Biochemist: The target is cytidine deaminase from Natronorubrum, possibly just one domain of it.

Target sequence: MNETELLEAARDVQSDAHVPYSEYRVGAALETADGEVFVGCNLENANYSNSLHAEEVAVAEAVKNGHRDFARLAVSSGRRDGVTPCGMCRQTLAEFCDDDLLVICDEGEDEDPMEYTLGGLLPNTITEEMLE

Starting nanobody sequence: QVQLAESGGGLVQAGGSLRLSCAASGRGYKIRIIGWFRQAPGKERDFVAGISSATGYTYYADSVKGRFTITRDNYKNTLYLQMDSLKPEDTAVYYCKGLARDLDRNLVYPVWGQGTLVTVSS

Predicted starting complex, target first:
Amino acid sequence: MNETELLEAARDVQSDAHVPYSEYRVGAALETADGEVFVGCNLENANYSNSLHAEEVAVAEAVKNGHRDFARLAVSSGRRDGVTPCGMCRQTLAEFCDDDLLVICDEGEDEDPMEYTLGGLLPNTITEEMLE
Amino acid sequence: QVQLAESGGGLVQAGGSLRLSCAASGRGYKIRIIGWFRQAPGKERDFVAGISSATGYTYYADSVKGRFTITRDNYKNTLYLQMDSLKPEDTAVYYCKGLARDLDRNLVYPVWGQGTLVTVSS
């Protein structure tokens, strides 16, 4: 699966998100080291401010299916703004993924995605990870 | 099991038009048809046109911009490629490509159709 297809998987799974309060849909596609792709979407909670994040759901699917080694993560949001994993999602990702995990963030249809490594993840202005 | 089925290929004279269709089916899967590719004899399979499943934004190879139009029918889960102003260099087997999600495991993988031949005579 190429980078564009991985990003499309993240875009597509957003439609399954449970977001009745914010309508802010996020999708994630996580590629294992052996090339399998697992997806997840965010789940909001009315009575509790802690939502389940798309990235964490994708990791849970992959881990539940016996995978512990990951190569790439694509993240997409329905707002078309740039999107990166939040600080809590980064901590969850760091539990299971190496610092060289490639993180591909959707910038919208009109723009190339932003690329980061998990270890180097910073605000959307960092480009040093693009050339690994 | 997942299936993509192309139709609408055939023989056409240069300057003519064809419309290709790709239909997806597969119980237990969510299938998104994402684009069209083509393979001329002795060549690699090349991208022709694509469409985002989330937004409907369309993408075209430079060689077909302004001549080909991709559209999607969500009710039929069918992707179309309208090909106008056809040229002999458009002669190829045309393939649709999709992403299939196994609904039990949320595992996603690429799938291809069997292909439909388009021949453009001069």
């Amino acid at each position: 699966m190429n980078e564009t297809e991985l990003l499309e998987a993240a875009r597509d799974v957003q439609s399954d998100a449970h977001v009745p309060y914010s309508e802010y849909r996020v999708g994630a596609a996580l590629e294992t080291a052996d090339g399998e792709v697992f997806v997840g979407c965010n789940l909001e909670n009315a009575n509790y401010s802690n939502s389940l994040h798309a990235e964490e759901v994708a990791v849970a699917e992959a881990v539940k299916n016996g995978h512990r080694d990951f190569a790439r993560l694509a993240v997409s949001s329905g707002r078309r703004d740039g999107v990166t994993p939040c600080g809590m999602c980064r901590q969850t990702l760091a539990e299971f993924c190496d610092d060289d995990l490639l993180v591909i963030c959707d910038e919208g249809e009109d723009e190339d995605p932003m690329e980061y490594t998990l270890g180097g993840l910073l605000p959307n202005t960092i480009t040093e990870e693009m050339l690994e | 099991q997942v299936q993509l089925a192309e139709s609408g290929g055939g023989l056409v004279q240069a300057g003519g038009s064809l419309r290709l269709s790709c239909a997806a089916s597969g119980r237990g899967y969510k299938i998104r048809i994402i684009g069209w590719f083509r393979q001329a004899p002795g060549k690699e399979r090349d991208f022709v046109a694509g469409i985002s499943s989330a937004t409907g934004y369309t993408y075209y190879a430079d060689s077909v911009k302004g001549r080909f139009t991709i559209t999607r029918d969500n009710y039929k889960n069918t992707l179309y490629l309208q090909m106008d102003s056809l040229k002999p260099e458009d002669t190829a087997v045309y393939y649709c490509k999709g992403l299939a999600r196994d609904l039990d495991r949320n595992l996603v993988y690429p799938v291809w159709g069997q292909g439909t031949l388009v021949t453009v005579s001069s």

Structural biologist: All structures and binding effects discussed here come from computation, and none is an experimental measurement.

Biochemist: Numbering each chain sequentially, the first round is p.Pro110Tyr in the nanobody's CDR3. What happens?

Structural biologist: Predicted affinity decreases. Pro110 only grazes the target's Met1, and with tyrosine there the nanobody cannot be placed reliably. Proline may matter by restricting the loop's backbone, or the aromatic ring may be too large. The starting sequence remains the working design.

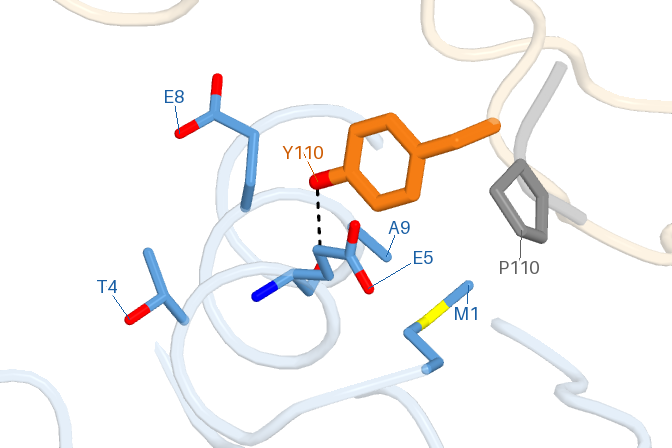
The p.Pro110Tyr site near target Met1 and Glu5, with the old side chain gray, the new one orange and target residues blue. Each close-up shows one of several predicted models, with close polar atoms joined by dashes; the text goes by what most predictions agree on, which may be fewer bonds.

Biochemist: What about p.Arg101Tyr, also in CDR3?

Structural biologist: It ranks lower and is set aside. Arg101 forms a salt bridge with the target's Asp16 and rests against its Val39. Tyrosine cannot supply that positive charge, but the variant has no dependable binding orientation, so the cause is uncertain.

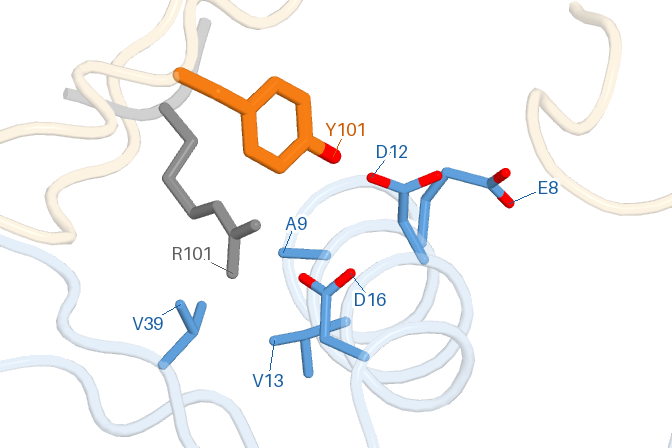
The p.Arg101Tyr substitution with target Asp12, Asp16 and Val39.

Biochemist: Round three returns to position 110 with p.Pro110Asn.

Structural biologist: This is expected to be a weaker binder. The light touch on target Met1 gives way to an unresolved binding mode. Since both a small polar residue and a large aromatic one fare poorly, losing proline's rigidity is a likelier explanation than bulk alone. Pro110 stays.

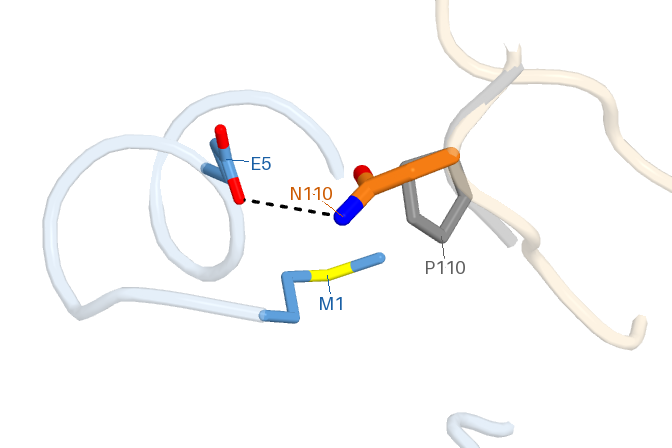
The p.Pro110Asn substitution beside target Met1 and Glu5.

Biochemist: How does p.Leu99Ile fare in CDR3?

Structural biologist: The modelled interface deteriorates, so leucine is kept. Leu99 lies against Glu5 and Glu8 on the target's N-terminal helix, whereas the isoleucine variant has no trustworthy placement. Isoleucine is equally large and hydrophobic but branches nearer the backbone, which suggests that shape matters here.

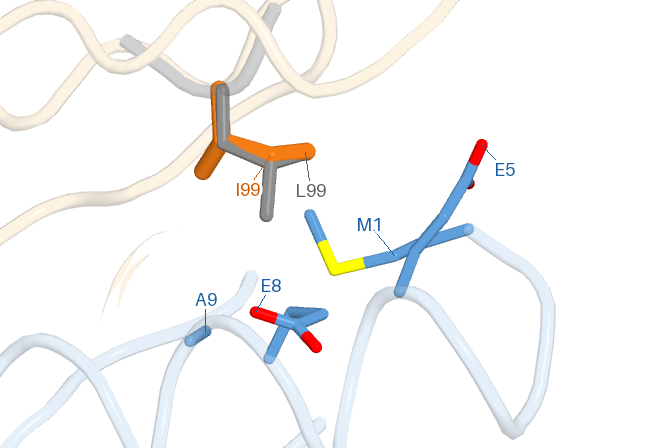
The p.Leu99Ile substitution with target Glu5, Glu8 and Ala9.

Biochemist: And p.Leu107Val, further along that loop?

Structural biologist: Predicted affinity increases, and this becomes the working design. Leu107 contacts Glu36 and Phe38 on a target strand, while valine keeps only Phe38. Its neighbour in the nanobody, Val108, hydrogen-bonds backbone to backbone with target Val37. Valine favors extended backbones, so it may support that strand-like pairing.

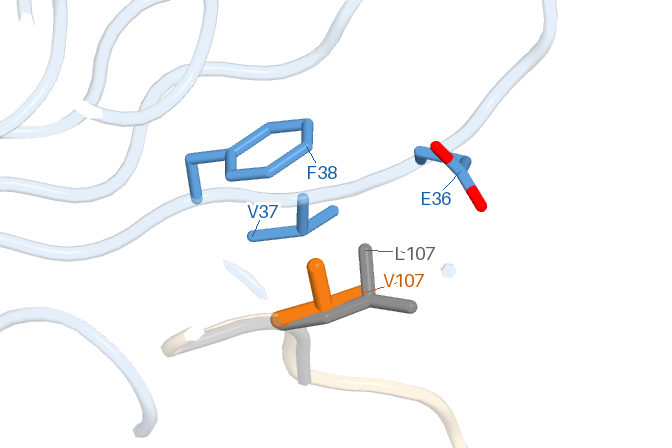
The p.Leu107Val substitution alongside target Glu36, Val37 and Phe38.

Biochemist: Round six is p.Arg105Tyr, again in CDR3.

Structural biologist: The variant ranks lower than the working design, and arginine stays. Arg105 brushes the target's Glu36, Phe38, Glu61 and Asn65, and tyrosine brushes the same residues except Glu36. Such faint contacts explain little, though a positive charge near those glutamates may help at a distance.

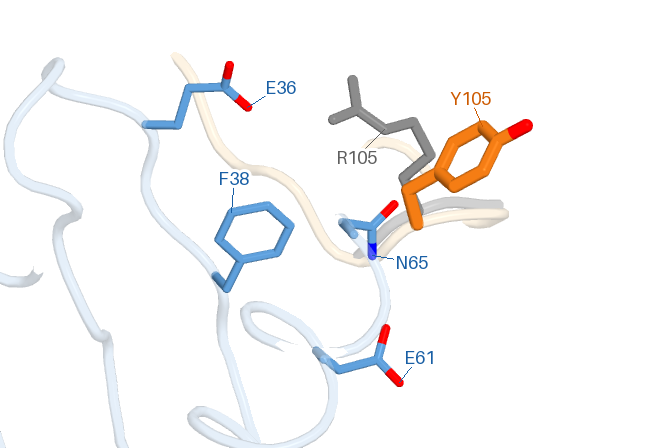
The p.Arg105Tyr substitution with target Glu36, Phe38, Glu61 and Asn65.

Biochemist: What does p.Arg101Tyr do now that the nanobody carries Val107?

Structural biologist: This time the modelled interface improves, and tyrosine joins the working design. The salt bridge from position 101 to target Asp16 disappears, but Tyr101 keeps the Val39 contact, leans on Asp12 and hydrogen-bonds to it. Its ring and hydroxyl seem suited to a spot that is both hydrophobic and acidic.

The whole nanobody also shifts. Its Arg32 gains a salt bridge to Asp16 and a hydrogen bond to Ser15, and its Ile34 meets Glu8. Meanwhile its Lys30 lets go of Asp12 and Ser15, and its Ser53 loses a backbone hydrogen bond to Glu8. Only position 107 differs from round two, so the predicted effect of tyrosine depends on its background.

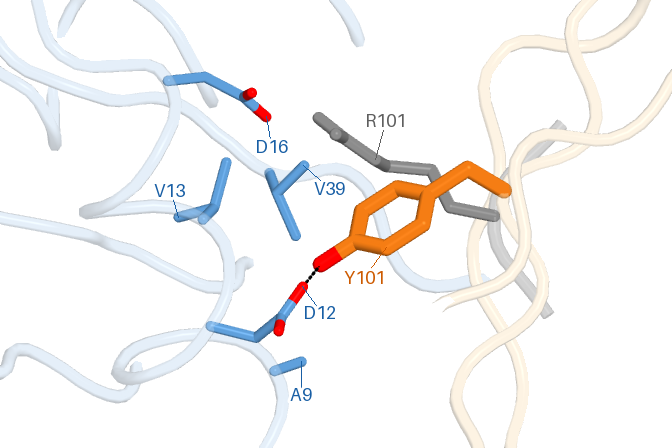
The p.Arg101Tyr substitution with target Asp12, Val13, Asp16 and Val39.

Biochemist: Over in CDR1, what comes of p.Arg32Lys?

Structural biologist: Predicted affinity decreases sharply, and arginine is retained. Arg32 lies against target Asp12, makes salt bridges with Asp12 and Asp16, and hydrogen-bonds to Ser15. With lysine, no convincing complex emerges. The charge is unchanged, so the site probably needs arginine's broad guanidinium group, which can engage several partners at once.

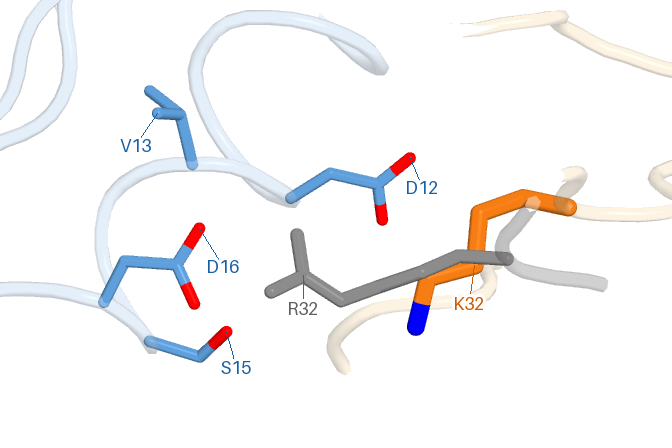
The p.Arg32Lys substitution facing target Asp12, Ser15 and Asp16.

Biochemist: Round nine is p.Leu99Arg in CDR3.

Structural biologist: A much weaker binder is expected, so Leu99 stays. In the working design it now rests against target Asp12, while the arginine variant cannot be positioned with any certainty. An acidic neighbour does not guarantee room for a long cation. Together with the isoleucine result, this suggests a close steric fit around leucine.

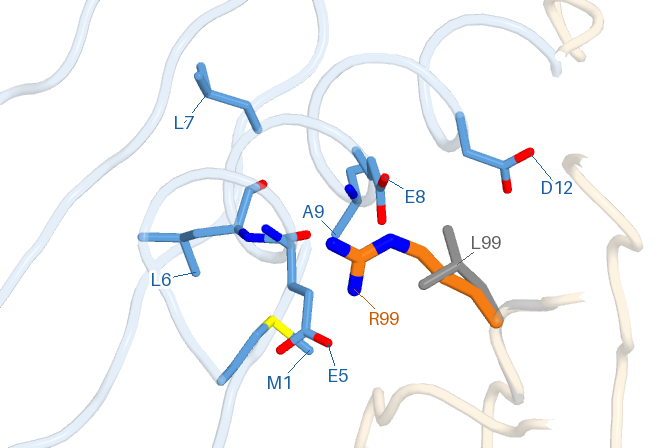
The p.Leu99Arg variant laid onto the earlier design's pose, with target Glu5, Glu8, Ala9 and Asp12.

Biochemist: How about p.Ile34His in CDR1?

Structural biologist: It ranks higher and is carried forward. Both side chains sit against target Glu8, and a polar imidazole may be a better neighbour for a carboxylate. The contact changes occur elsewhere, though. The nanobody's Ser53 and Ala54 gain backbone hydrogen bonds to Ser15, while its Arg32 loses its bond to that serine. Its Val108 also moves its packing from Val37 to Val39. The benefit may come from this resettling.

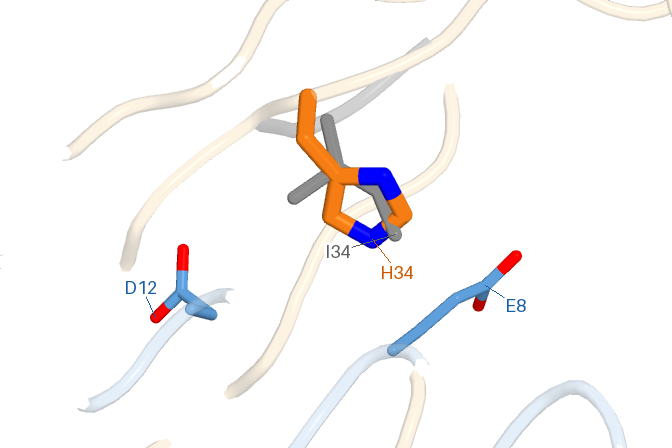
The p.Ile34His substitution beside target Glu8 and Asp12.

Biochemist: Back in CDR3, what is the result of p.Tyr101Trp?

Structural biologist: The modelled interface deteriorates markedly, and Tyr101 is kept. Tryptophan still contacts target Val39 and reaches Val13, but both the packing and the hydrogen bond with Asp12 vanish. In this background, a larger hydrophobic surface apparently cannot replace tyrosine's well-placed hydroxyl.

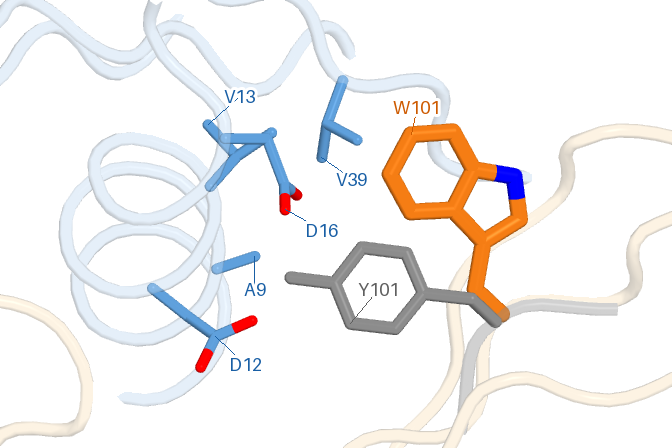
The p.Tyr101Trp substitution among target Asp12, Val13 and Val39.

Biochemist: Round twelve, p.Val107Leu, restores the starting residue there.

Structural biologist: That ranks far lower, so valine remains. In the current complex, either residue touches target Glu36 and Phe38, so the contacts do not explain the gap. The result agrees with round five, and may reflect valine's compactness or its backbone preference.

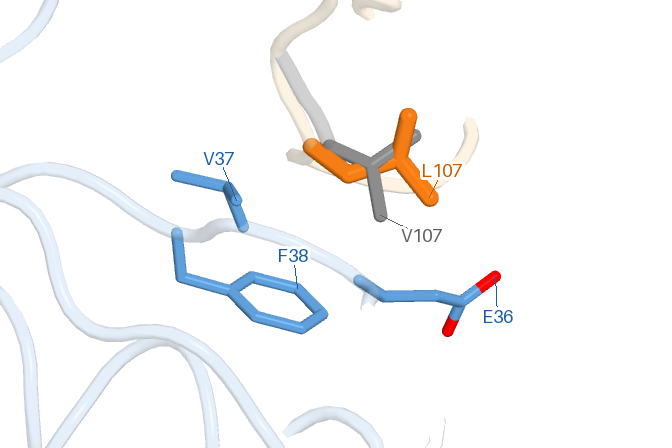
The p.Val107Leu substitution next to target Glu36, Val37 and Phe38.

Biochemist: What follows from p.Arg32Tyr in CDR1?

Structural biologist: Predicted affinity decreases, leaving the working design as it is. Arg32 makes salt bridges to target Asp12 and Asp16, hydrogen-bonds to the Asp12 backbone and lies against Asp12 and Ser15. Tyrosine touches both aspartates and hydrogen-bonds to Asp16, but offers no charge. The nanobody's Ser53 and Ala54 also lose their backbone bonds to Ser15. There are gains, with its His34 bonding to Asp12, Ser53 touching Asp12 and Val108 touching Val37, but they seem insufficient.

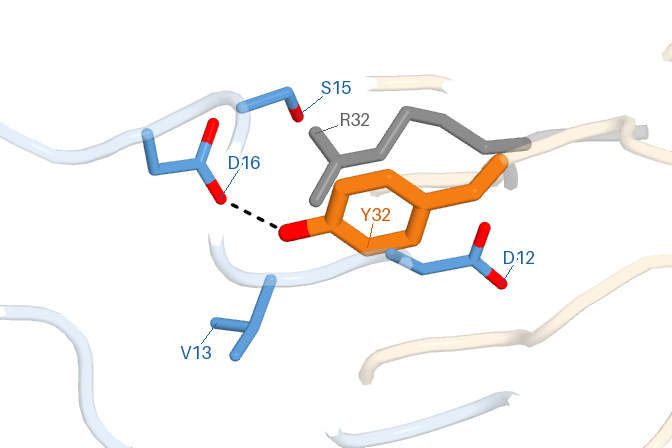
The p.Arg32Tyr substitution with target Asp12, Ser15 and Asp16.

Biochemist: And p.Arg32His at the same position?

Structural biologist: This variant is expected to be a weaker binder and is dropped. The shorter, mostly neutral histidine touches and hydrogen-bonds to target Asp12, but misses Asp16 and forms no salt bridge. The backbone bonds from nanobody Ser53 and Ala54 to Ser15 are lost again. Taken with lysine and tyrosine, this suggests that arginine's charge, reach and shape all count.

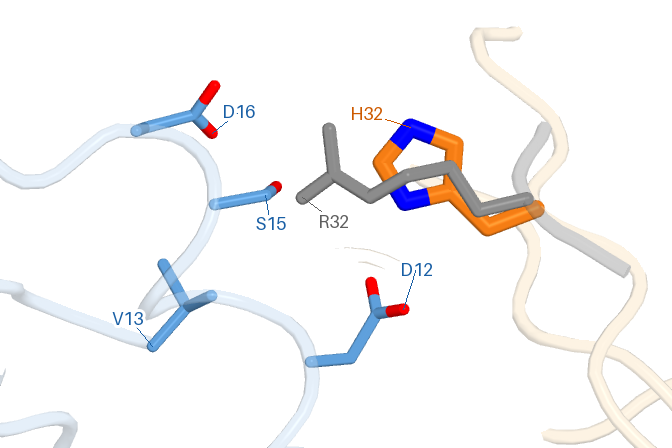
The p.Arg32His substitution near target Asp12, Ser15 and Asp16.

Biochemist: Round fifteen is p.Asp104Glu in CDR3.

Structural biologist: Predicted affinity is essentially unchanged, and aspartate stays. Neither side chain makes a persistent contact with the target, so lengthening it while keeping the charge plausibly matters little.

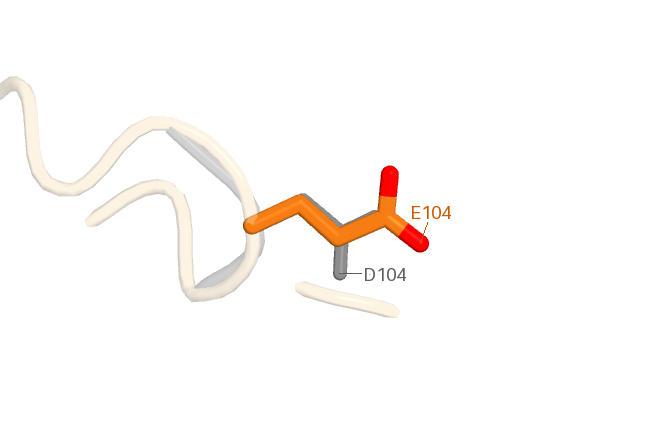
The p.Asp104Glu substitution, with no target residue near enough to draw.

Biochemist: What about p.Tyr109Phe in the same loop?

Structural biologist: It ranks about level with the working design, which keeps tyrosine. Either ring just skims target Met1, so the hydroxyl appears to add little at this edge of the interface.

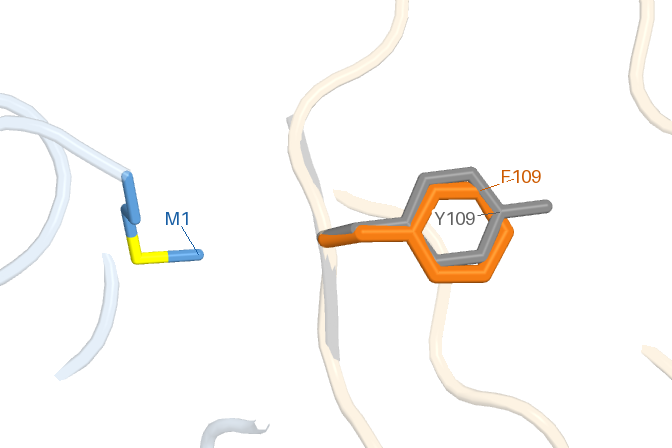
The p.Tyr109Phe substitution beside target Met1.

Biochemist: Which design comes out best overall?

Structural biologist: The one carrying p.Ile34His + p.Arg101Tyr + p.Leu107Val. It ranks far higher than the starting nanobody, and its interface is predicted with confidence.

Final sequence: QVQLAESGGGLVQAGGSLRLSCAASGRGYKIRIHGWFRQAPGKERDFVAGISSATGYTYYADSVKGRFTITRDNYKNTLYLQMDSLKPEDTAVYYCKGLAYDLDRNVVYPVWGQGTLVTVSS

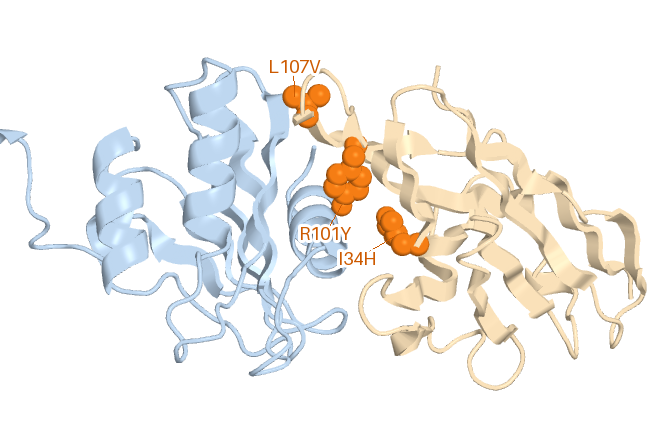
The whole final complex, with the target pale blue, the nanobody pale orange and the side chains that differ from the start as orange spheres.

Biochemist: So what does this target want from a binder?

Structural biologist: The predictions favor a binder that grips both the acidic N-terminal helix and the strand from Glu36 to Val39. On the helix, they favor arginine at nanobody position 32 to span Asp12 and Asp16, histidine at 34 against Glu8, and leucine at 99 against Ala9 and Asp12. Tyrosine at 101 links helix and strand through Asp12 and Val39, but is favored only with valine at 107, which lies against Glu36 and Phe38. Proline at 110 sits by Met1 and Glu5.

Other nanobody residues contribute in the model but are never varied. Lys30 pairs with Asp16, and Lys97 with Glu5 and Glu8. Ser53 and Ala54 hydrogen-bond to Ser15, Tyr59 touches Glu109, Asn106 bonds to Glu61, and Val108 pairs its backbone with Val37.

Conservative substitutions at nanobody positions 104 and 109 appear tolerated. The predictions argue against replacing Arg32, Leu99 or Pro110, and against tryptophan at 101, tyrosine at 105 or leucine at 107. Acidic as this surface is, they favor positive charge only where the side chain's shape also fits.